Side-chain swaps in a minibinder against a bacterial SIS domain-containing protein

A loop aspartate, carrying its negative charge beside a nonpolar methionine and isoleucine, marked the site on the target, a bacterial SIS domain-containing protein. Its partner was a minibinder of 63 residues. Every structure and binding effect described here was computed, not measured.

Target sequence: MIEVPGQAIDYGVAALRHARSMDDTVVFAGNGGSASTASHFAADLAKNTTHPVQGRFRTVCLSDNIALFSAWSNDEGYENGFLEGVKTHLRPIDVFVAISGSGNSENILRAARFARDIGCTVIGLTGFDGGKLLSIASINLTVPAATIEEAEDGHLILNHAFCTAIRHLDQAGVPA

Starting binder: MREFESAEEYAEFLKEEYGFSDEEVEAVIDALRRRSEEERERGEEPEGRPRFDKDGNLIPNAV

Here is the predicted structure of the unmutated complex.
Amino acid sequence: MIEVPGQAIDYGVAALRHARSMDDTVVFAGNGGSASTASHFAADLAKNTTHPVQGRFRTVCLSDNIALFSAWSNDEGYENGFLEGVKTHLRPIDVFVAISGSGNSENILRAARFARDIGCTVIGLTGFDGGKLLSIASINLTVPAATIEEAEDGHLILNHAFCTAIRHLDQAGVPA
Amino acid sequence: MREFESAEEYAEFLKEEYGFSDEEVEAVIDALRRRSEEERERGEEPEGRPRFDKDGNLIPNAV
Repeated sequence: MIEVPGQAIDYGVAALRHARSMDDTVVFAGNGGSASTASHFAADLAKNTTHPVQGRFRTVCLSDNIALFSAWSNDEGYENGFLEGVKTHLRPIDVFVAISGSGNSENILRAARFARDIGCTVIGLTGFDGGKLLSIASINLTVPAATIEEAEDGHLILNHAFCTAIRHLDQAGVPA
Repeated sequence: MREFESAEEYAEFLKEEYGFSDEEVEAVIDALRRRSEEERERGEEPEGRPRFDKDGNLIPNAV
């Protein structure tokens, strides 16, 4: 099964709740509109899912640190800007959330490959046909979309669905 | 998807692909071994990343 509806959402929610329970970091990246989505998701995950027993998410959005991203992109090439960021912020077993409407953005692909190769869970948010990211990510959330705008809208809906689902499971006492 | 048959093969991949030092490779493998043990204790079997069995050996097809 490559295309994933509700089951991929369930896997993503489970992966995130597991990461929180293990004190793992969740690192986000995206370009353009997906940079905004990455920032928003990181903020919502950190703020809107706090729980007295389950704890808090540790989040870092690479797209937020424009100084770091632009310095690496300028010095090592745009395709390596997020790769160098994950080398700094991502430890083995952490989670990388890669957001790319096309699924073919080279700076996202290089970071995602590194994350996978050092043992991180890679959650890919894509549109259209999911692109090359499909074969890299452990969990693929491909929004069927006719336009990039629809893909980006779908990614925001997924962000909210994840946070809502996490809060629901936490309230129900479901173990992480 | 790259498959590794042993921790030794995985270690060499990390060194050649990413320039990791021996110390960096050991840290990665140690973290993964520790996480694999924690997951076994919780009854969990996450997929899509390298995993290690109770004897510390890489589980084939984990990547």

In the starting model, the binder's Arg35 formed a salt bridge with that aspartate, Asp24, from a second helix that also reached target Pro92, Met22 and His18. The first helix lay against target Phe114 and Asp117, and a strand passed over target Gly119. Each design was compared with the baseline, the best binder up to that point.

1. The first design put histidine in place of Phe13, phenylalanine in place of Tyr18, tyrosine in place of Glu39 and leucine in place of Glu47, and was predicted to be a far looser binder than the baseline. No reliable placement on the target emerged. Tyr18 had hydrogen-bonded to target Asp117 and Glu39 to target His18. Phenylalanine lacks tyrosine's hydroxyl, a plausible cost, but no single swap could be blamed.

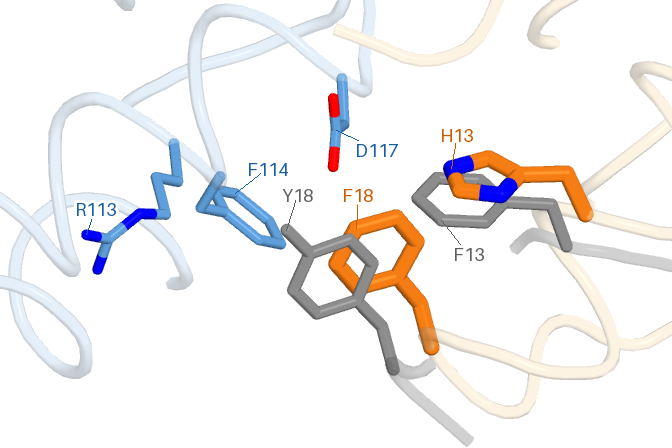
Phenylalanine in place of Tyr18 and histidine in place of Phe13, with old side chains gray, new ones orange, and target Arg113, Phe114 and Asp117 blue. Here and below, any dashes link polar atoms that lie close in one sampled model; some don't hold up in repeat predictions, and the text doesn't count them.

2. Isoleucine in place of both Glu47 and Pro50, with proline in place of Val63, was likely an improvement. Glu47, in a loop, had only grazed target Ser138, whereas Ile47 packed against target Tyr11 and Ile139 and made a backbone hydrogen bond to target Thr121. Position 50 still met target Gly119, and position 63 remained unengaged. The new nonpolar packing offered a reasonable, though unisolated, explanation. This design became the baseline.

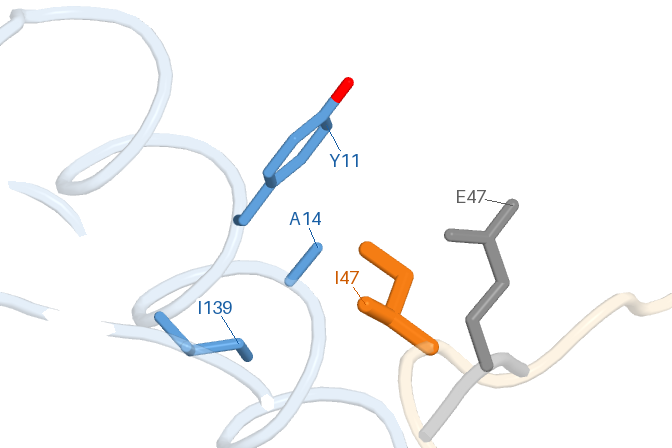
Isoleucine in place of Glu47 near target Tyr11, Ala14 and Ile139, with the old binder laid onto the new pose.

3. With lysine in place of Tyr10, serine in place of Phe13, threonine in place of Glu39 and tyrosine in place of Arg49, interaction with the target was predicted to be strongly disfavoured. The old residues had engaged target Asp117, His18 and Gly119, and the variant could not be placed with confidence. Disturbing both helices and the strand together may have removed too much support.

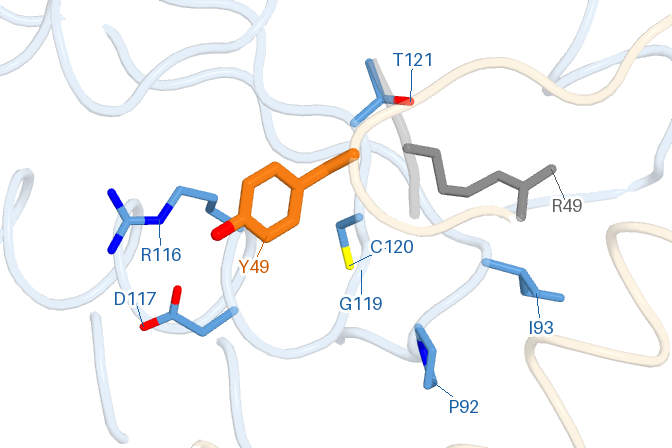
Tyrosine in place of Arg49, laid onto the earlier pose near target Ile93, Gly119 and Thr121.

4. When alanine was introduced in place of Glu37, predicted binding was left essentially unchanged. Although this position lay in the second helix, neither side chain made lasting contact with the target, which probably made the charge dispensable. The swap was not kept.

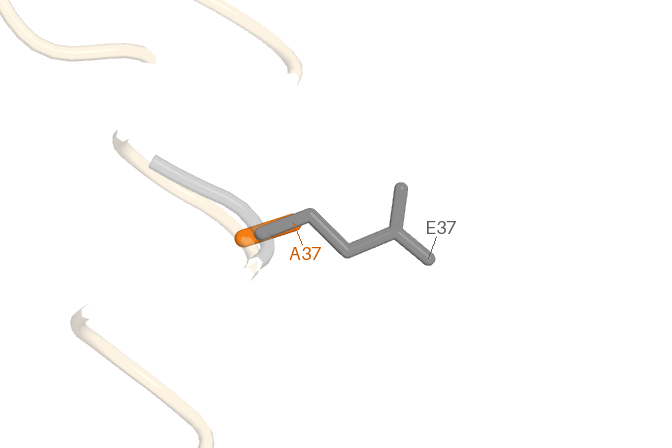
Alanine in place of Glu37, with no target residue close enough to draw.

5. Carrying phenylalanine in place of Tyr18, glutamate in place of Ala31 and isoleucine in place of Leu32, the binder was expected to attach far less firmly. Its position was uncertain, so only the old contacts offered clues. The hydroxyl bonded to target Asp117 was gone, a charge replaced a methyl group facing target Pro92, and a β-branched residue, less suited to helices, replaced the leucine against target Pro92 and Gly119. Any of these could have contributed.

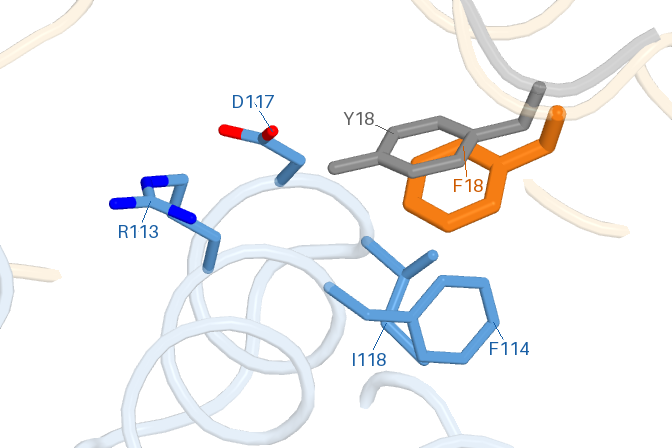
Phenylalanine in place of Tyr18, laid onto the earlier pose beside target Phe114, Asp117 and Ile118.

6. Next came lysine in place of both Tyr18 and Pro46, with phenylalanine in place of Arg42, giving a much looser predicted binder than the baseline. No dependable complex was obtained. Arg42 had rested on target Met22, while Pro46 had scarcely reached target His18. Lysine at position 18 might in principle pair with target Asp117, but it has no ring to lay against target Phe114, one possible reason for the loss.

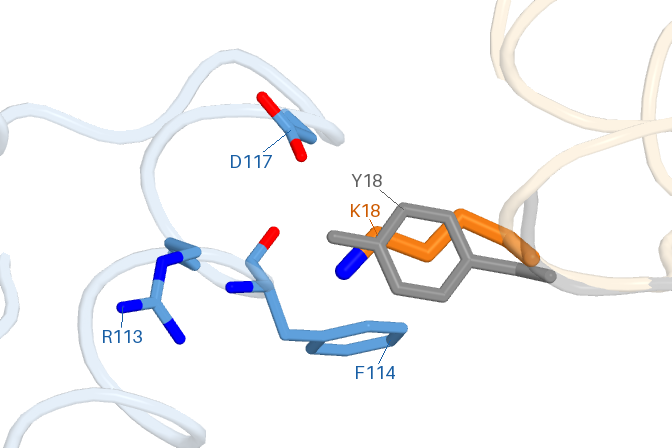
Lysine in place of Tyr18, laid onto the earlier pose beside target Arg113, Phe114 and Asp117.

7. Leucine in place of Arg51 was likely a wash. Neither residue at this strand position touched the target steadily, so exchanging a charged side chain for a nonpolar one apparently altered little at the interface. The baseline stood.

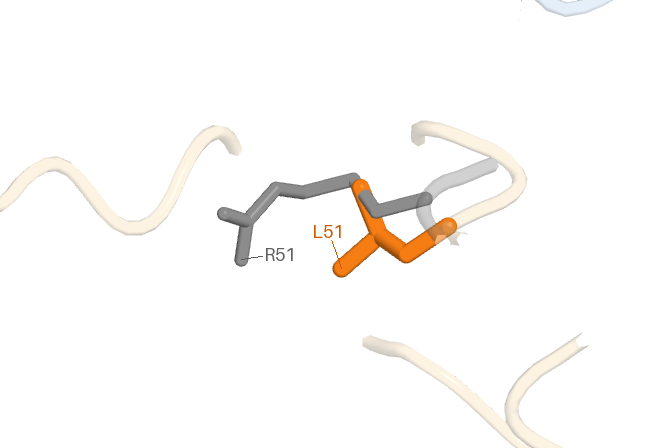
Leucine in place of Arg51, with no target residue near enough to show.

8. With methionine in place of Val28, interaction with the target was predicted to be about the same. The longer side chain in the second helix retained contact with target Pro92 and reached target Ile118. Elsewhere, binder Tyr10 and Ile50 gained hydrogen bonds to the target backbone. These additions brought no evident benefit, and valine stayed.

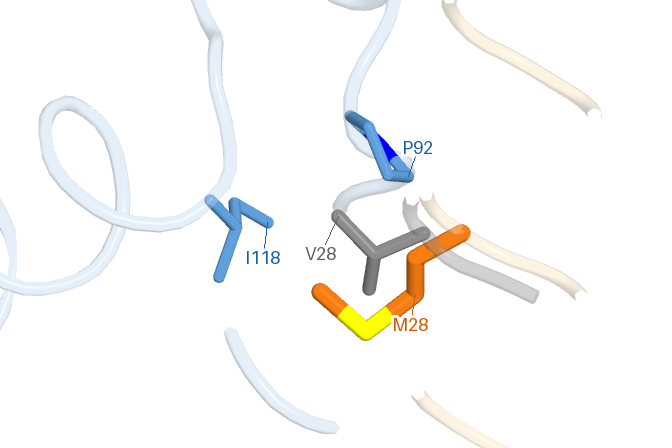
Methionine in place of Val28, beside target Pro92 and Ile118.

9. When glutamine was introduced in place of Arg35, predicted binding was weakened. Glutamine preserved the packing against target Met22 and Ile93, but the salt bridge to target Asp24 became a hydrogen bond from a neutral side chain. The lost charge probably mattered, and new hydrogen bonds from binder Tyr10 and Arg42 to the target backbone did not compensate.

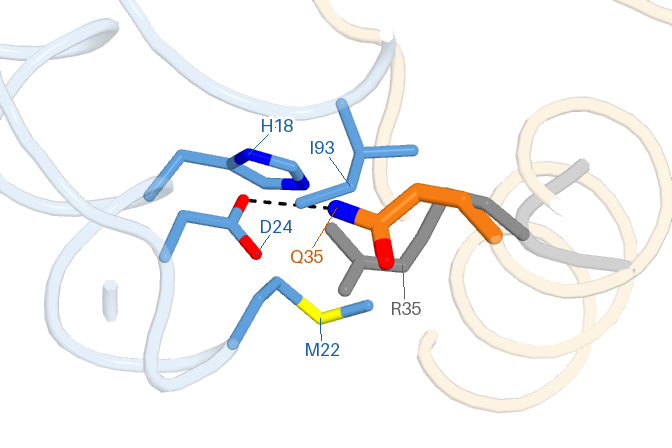
Glutamine in place of Arg35, among target His18, Met22, Asp24 and Ile93.

10. Carrying lysine in place of Arg35, the binder was expected to attach less firmly. Lysine kept both the salt bridge to target Asp24 and the packing against target Met22 and Ile93, so the contacts alone did not explain the result. Charge seemed insufficient: arginine's flat guanidinium group, with its longer reach and several hydrogen-bond donors, may have fitted better.

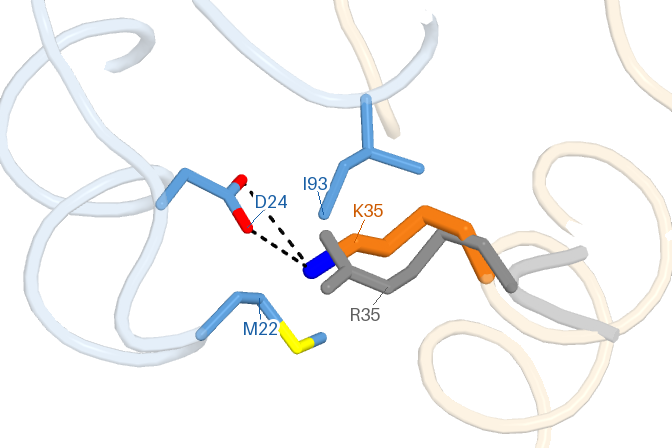
Lysine in place of Arg35, beside target Met22, Asp24 and Ile93.

11. The swap evaluated here was tyrosine in place of Arg35, and the result was a far looser binder in the model. Tyrosine hydrogen-bonded to target His18 and Asp24 and lay against target His18, Met22 and Ile93, but formed no salt bridge. A rigid, neutral ring presumably supplied neither the charge nor the shape of arginine, which was retained.

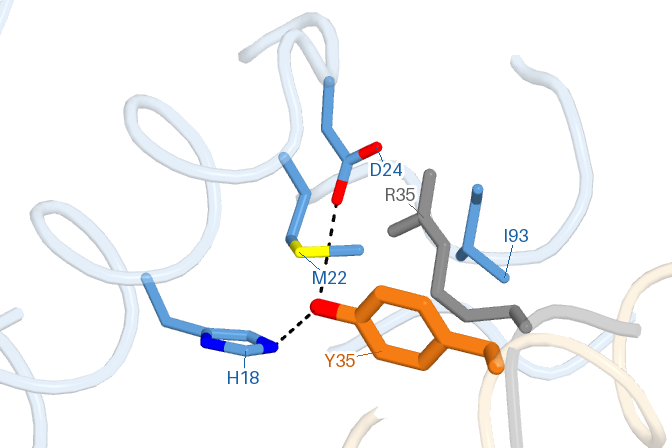
Tyrosine in place of Arg35, among target His18, Met22, Asp24 and Ile93.

12. Alanine in place of Tyr10, threonine in place of Leu32, lysine in place of Arg42 and aspartate in place of Arg49 were together likely a large setback. The modelled arrangement was unreliable. Alanine could not reproduce tyrosine's hydrogen bond to the backbone of target Asp117, and short polar residues at positions 32 and 49 may have covered target Gly119 poorly. Their separate effects remained unknown.

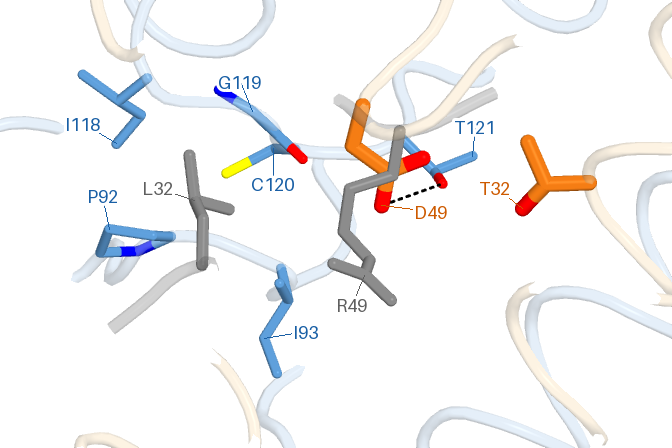
Aspartate in place of Arg49 and threonine in place of Leu32, near target Pro92, Ile93 and Gly119.

13. With isoleucine in place of Ala31, leucine in place of Arg51 and tyrosine in place of both Ile50 and Ile59, interaction with the target was predicted to be favoured. Ile31 extended alanine's contact with target Pro92 to target Ile93, covering more nonpolar surface. Tyr50 only brushed target Arg116 and Gly119, and positions 51 and 59 had no steady target partner. Binder Pro63 also settled against target Tyr11 and Ser138. Ile31 was a plausible contributor but was never tested alone; all four swaps entered the baseline.

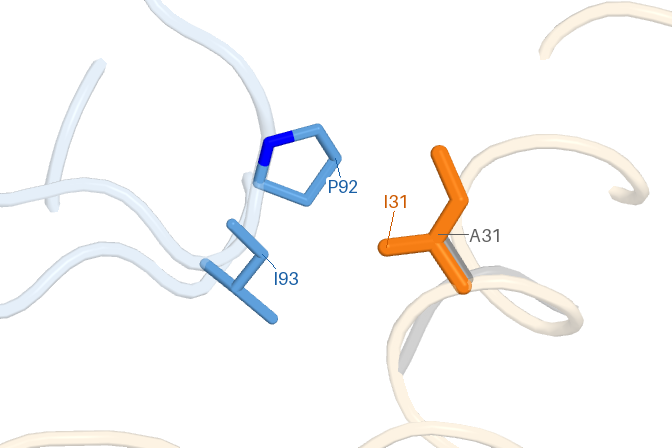
Isoleucine in place of Ala31, beside target Pro92 and Ile93.

14. When methionine was introduced in place of Glu44, predicted binding was improved. The loop glutamate had made only glancing contact with target His18, Met22 and Ala176. Methionine packed against that histidine, suggesting that a flexible, uncharged chain suited its ring better. Although binder Leu32 lost contact with target Pro92, the swap was carried forward.

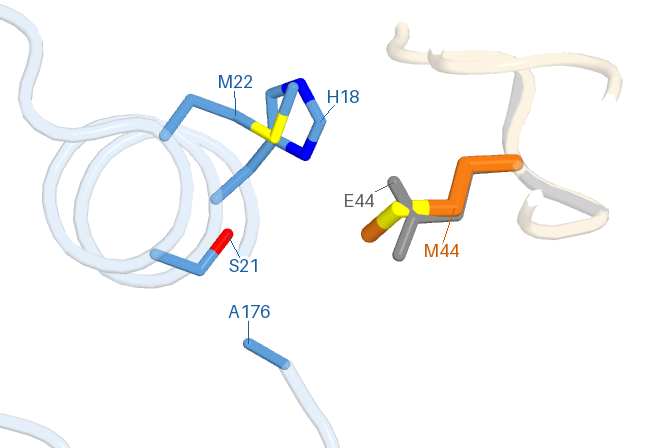
Methionine in place of Glu44, near target His18, Ser21, Met22 and Ala176.

15. Carrying glutamine in place of Phe13, the binder was expected to attach much less firmly. A hydrogen bond to target Asp117 replaced the ring's packing there, and binder Tyr10 and Leu14 gained contact with the same aspartate. These changes did not readily explain so large a loss. The ring may have supported the first helix within the binder's own fold, a role that a polar amide would fill poorly.

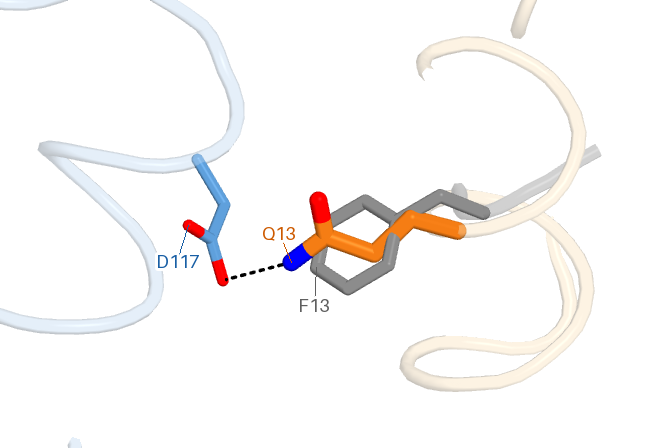
Glutamine in place of Phe13, beside target Asp117.

16. This design put methionine in place of Ile31, phenylalanine in place of Leu32, lysine in place of Arg42 and alanine in place of Pro46, and was computed to be a far looser binder than the baseline. Met31 kept the old contacts, Phe32 added target Pro92 and Ile93, Lys42 leaned on target Met22, and binder Ile47 reached target Ala14 and Ala15. However, Ala46 hardly met target His18, binder Arg49 left target Ile93 and Gly119, and binder Pro63 left target Tyr11. Extra bulk in the helix may have displaced the strand.

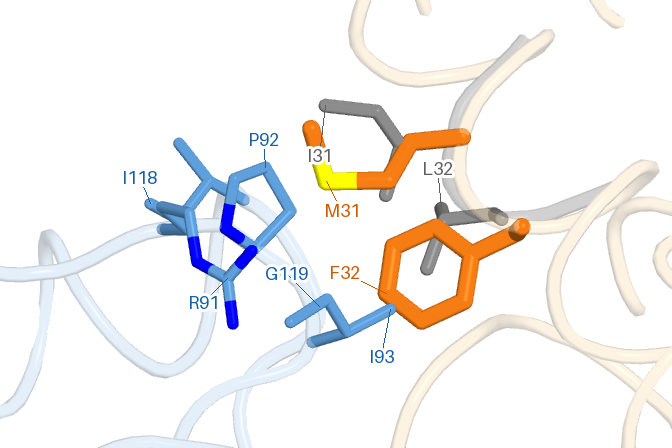
Phenylalanine in place of Leu32 and methionine in place of Ile31, near target Pro92, Ile93 and Gly119.

Design 14 was the best overall, with a confidently modelled interface and far better predicted binding than the start. Its new residues were Ile31, Met44, Ile47, Tyr50, Leu51, Tyr59 and Pro63.

Final binder: MREFESAEEYAEFLKEEYGFSDEEVEAVIDILRRRSEEERERGMEPIGRYLFDKDGNLYPNAP

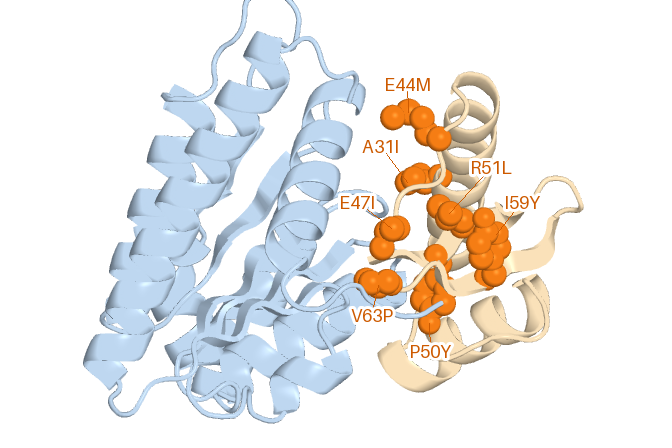
The whole final complex, with the target pale blue, the binder pale orange and side chains that differ from the start as orange spheres.

Against this target, the predictions favoured arginine at binder position 35, pairing with target Asp24 while lying across target Met22 and Ile93. They also favoured phenylalanine over glutamine at position 13, against target Asp117, and methionine over glutamate at position 44, against target His18. Single swaps supported each of these preferences.

Combined swaps pointed more tentatively to isoleucine at position 31, for target Pro92 and Ile93, and at position 47, for target Tyr11. The favoured designs also retained hydrogen bonds from binder Tyr10 and Tyr18 to target Asp117 and from binder Glu39 to target His18, with binder Leu32 and Arg49 covering target Gly119. The predictions argued against replacing Arg35, even with lysine, trading the Phe13 ring for a polar group, or disturbing several of these established contacts at once. Added contacts alone did not ensure better predicted binding.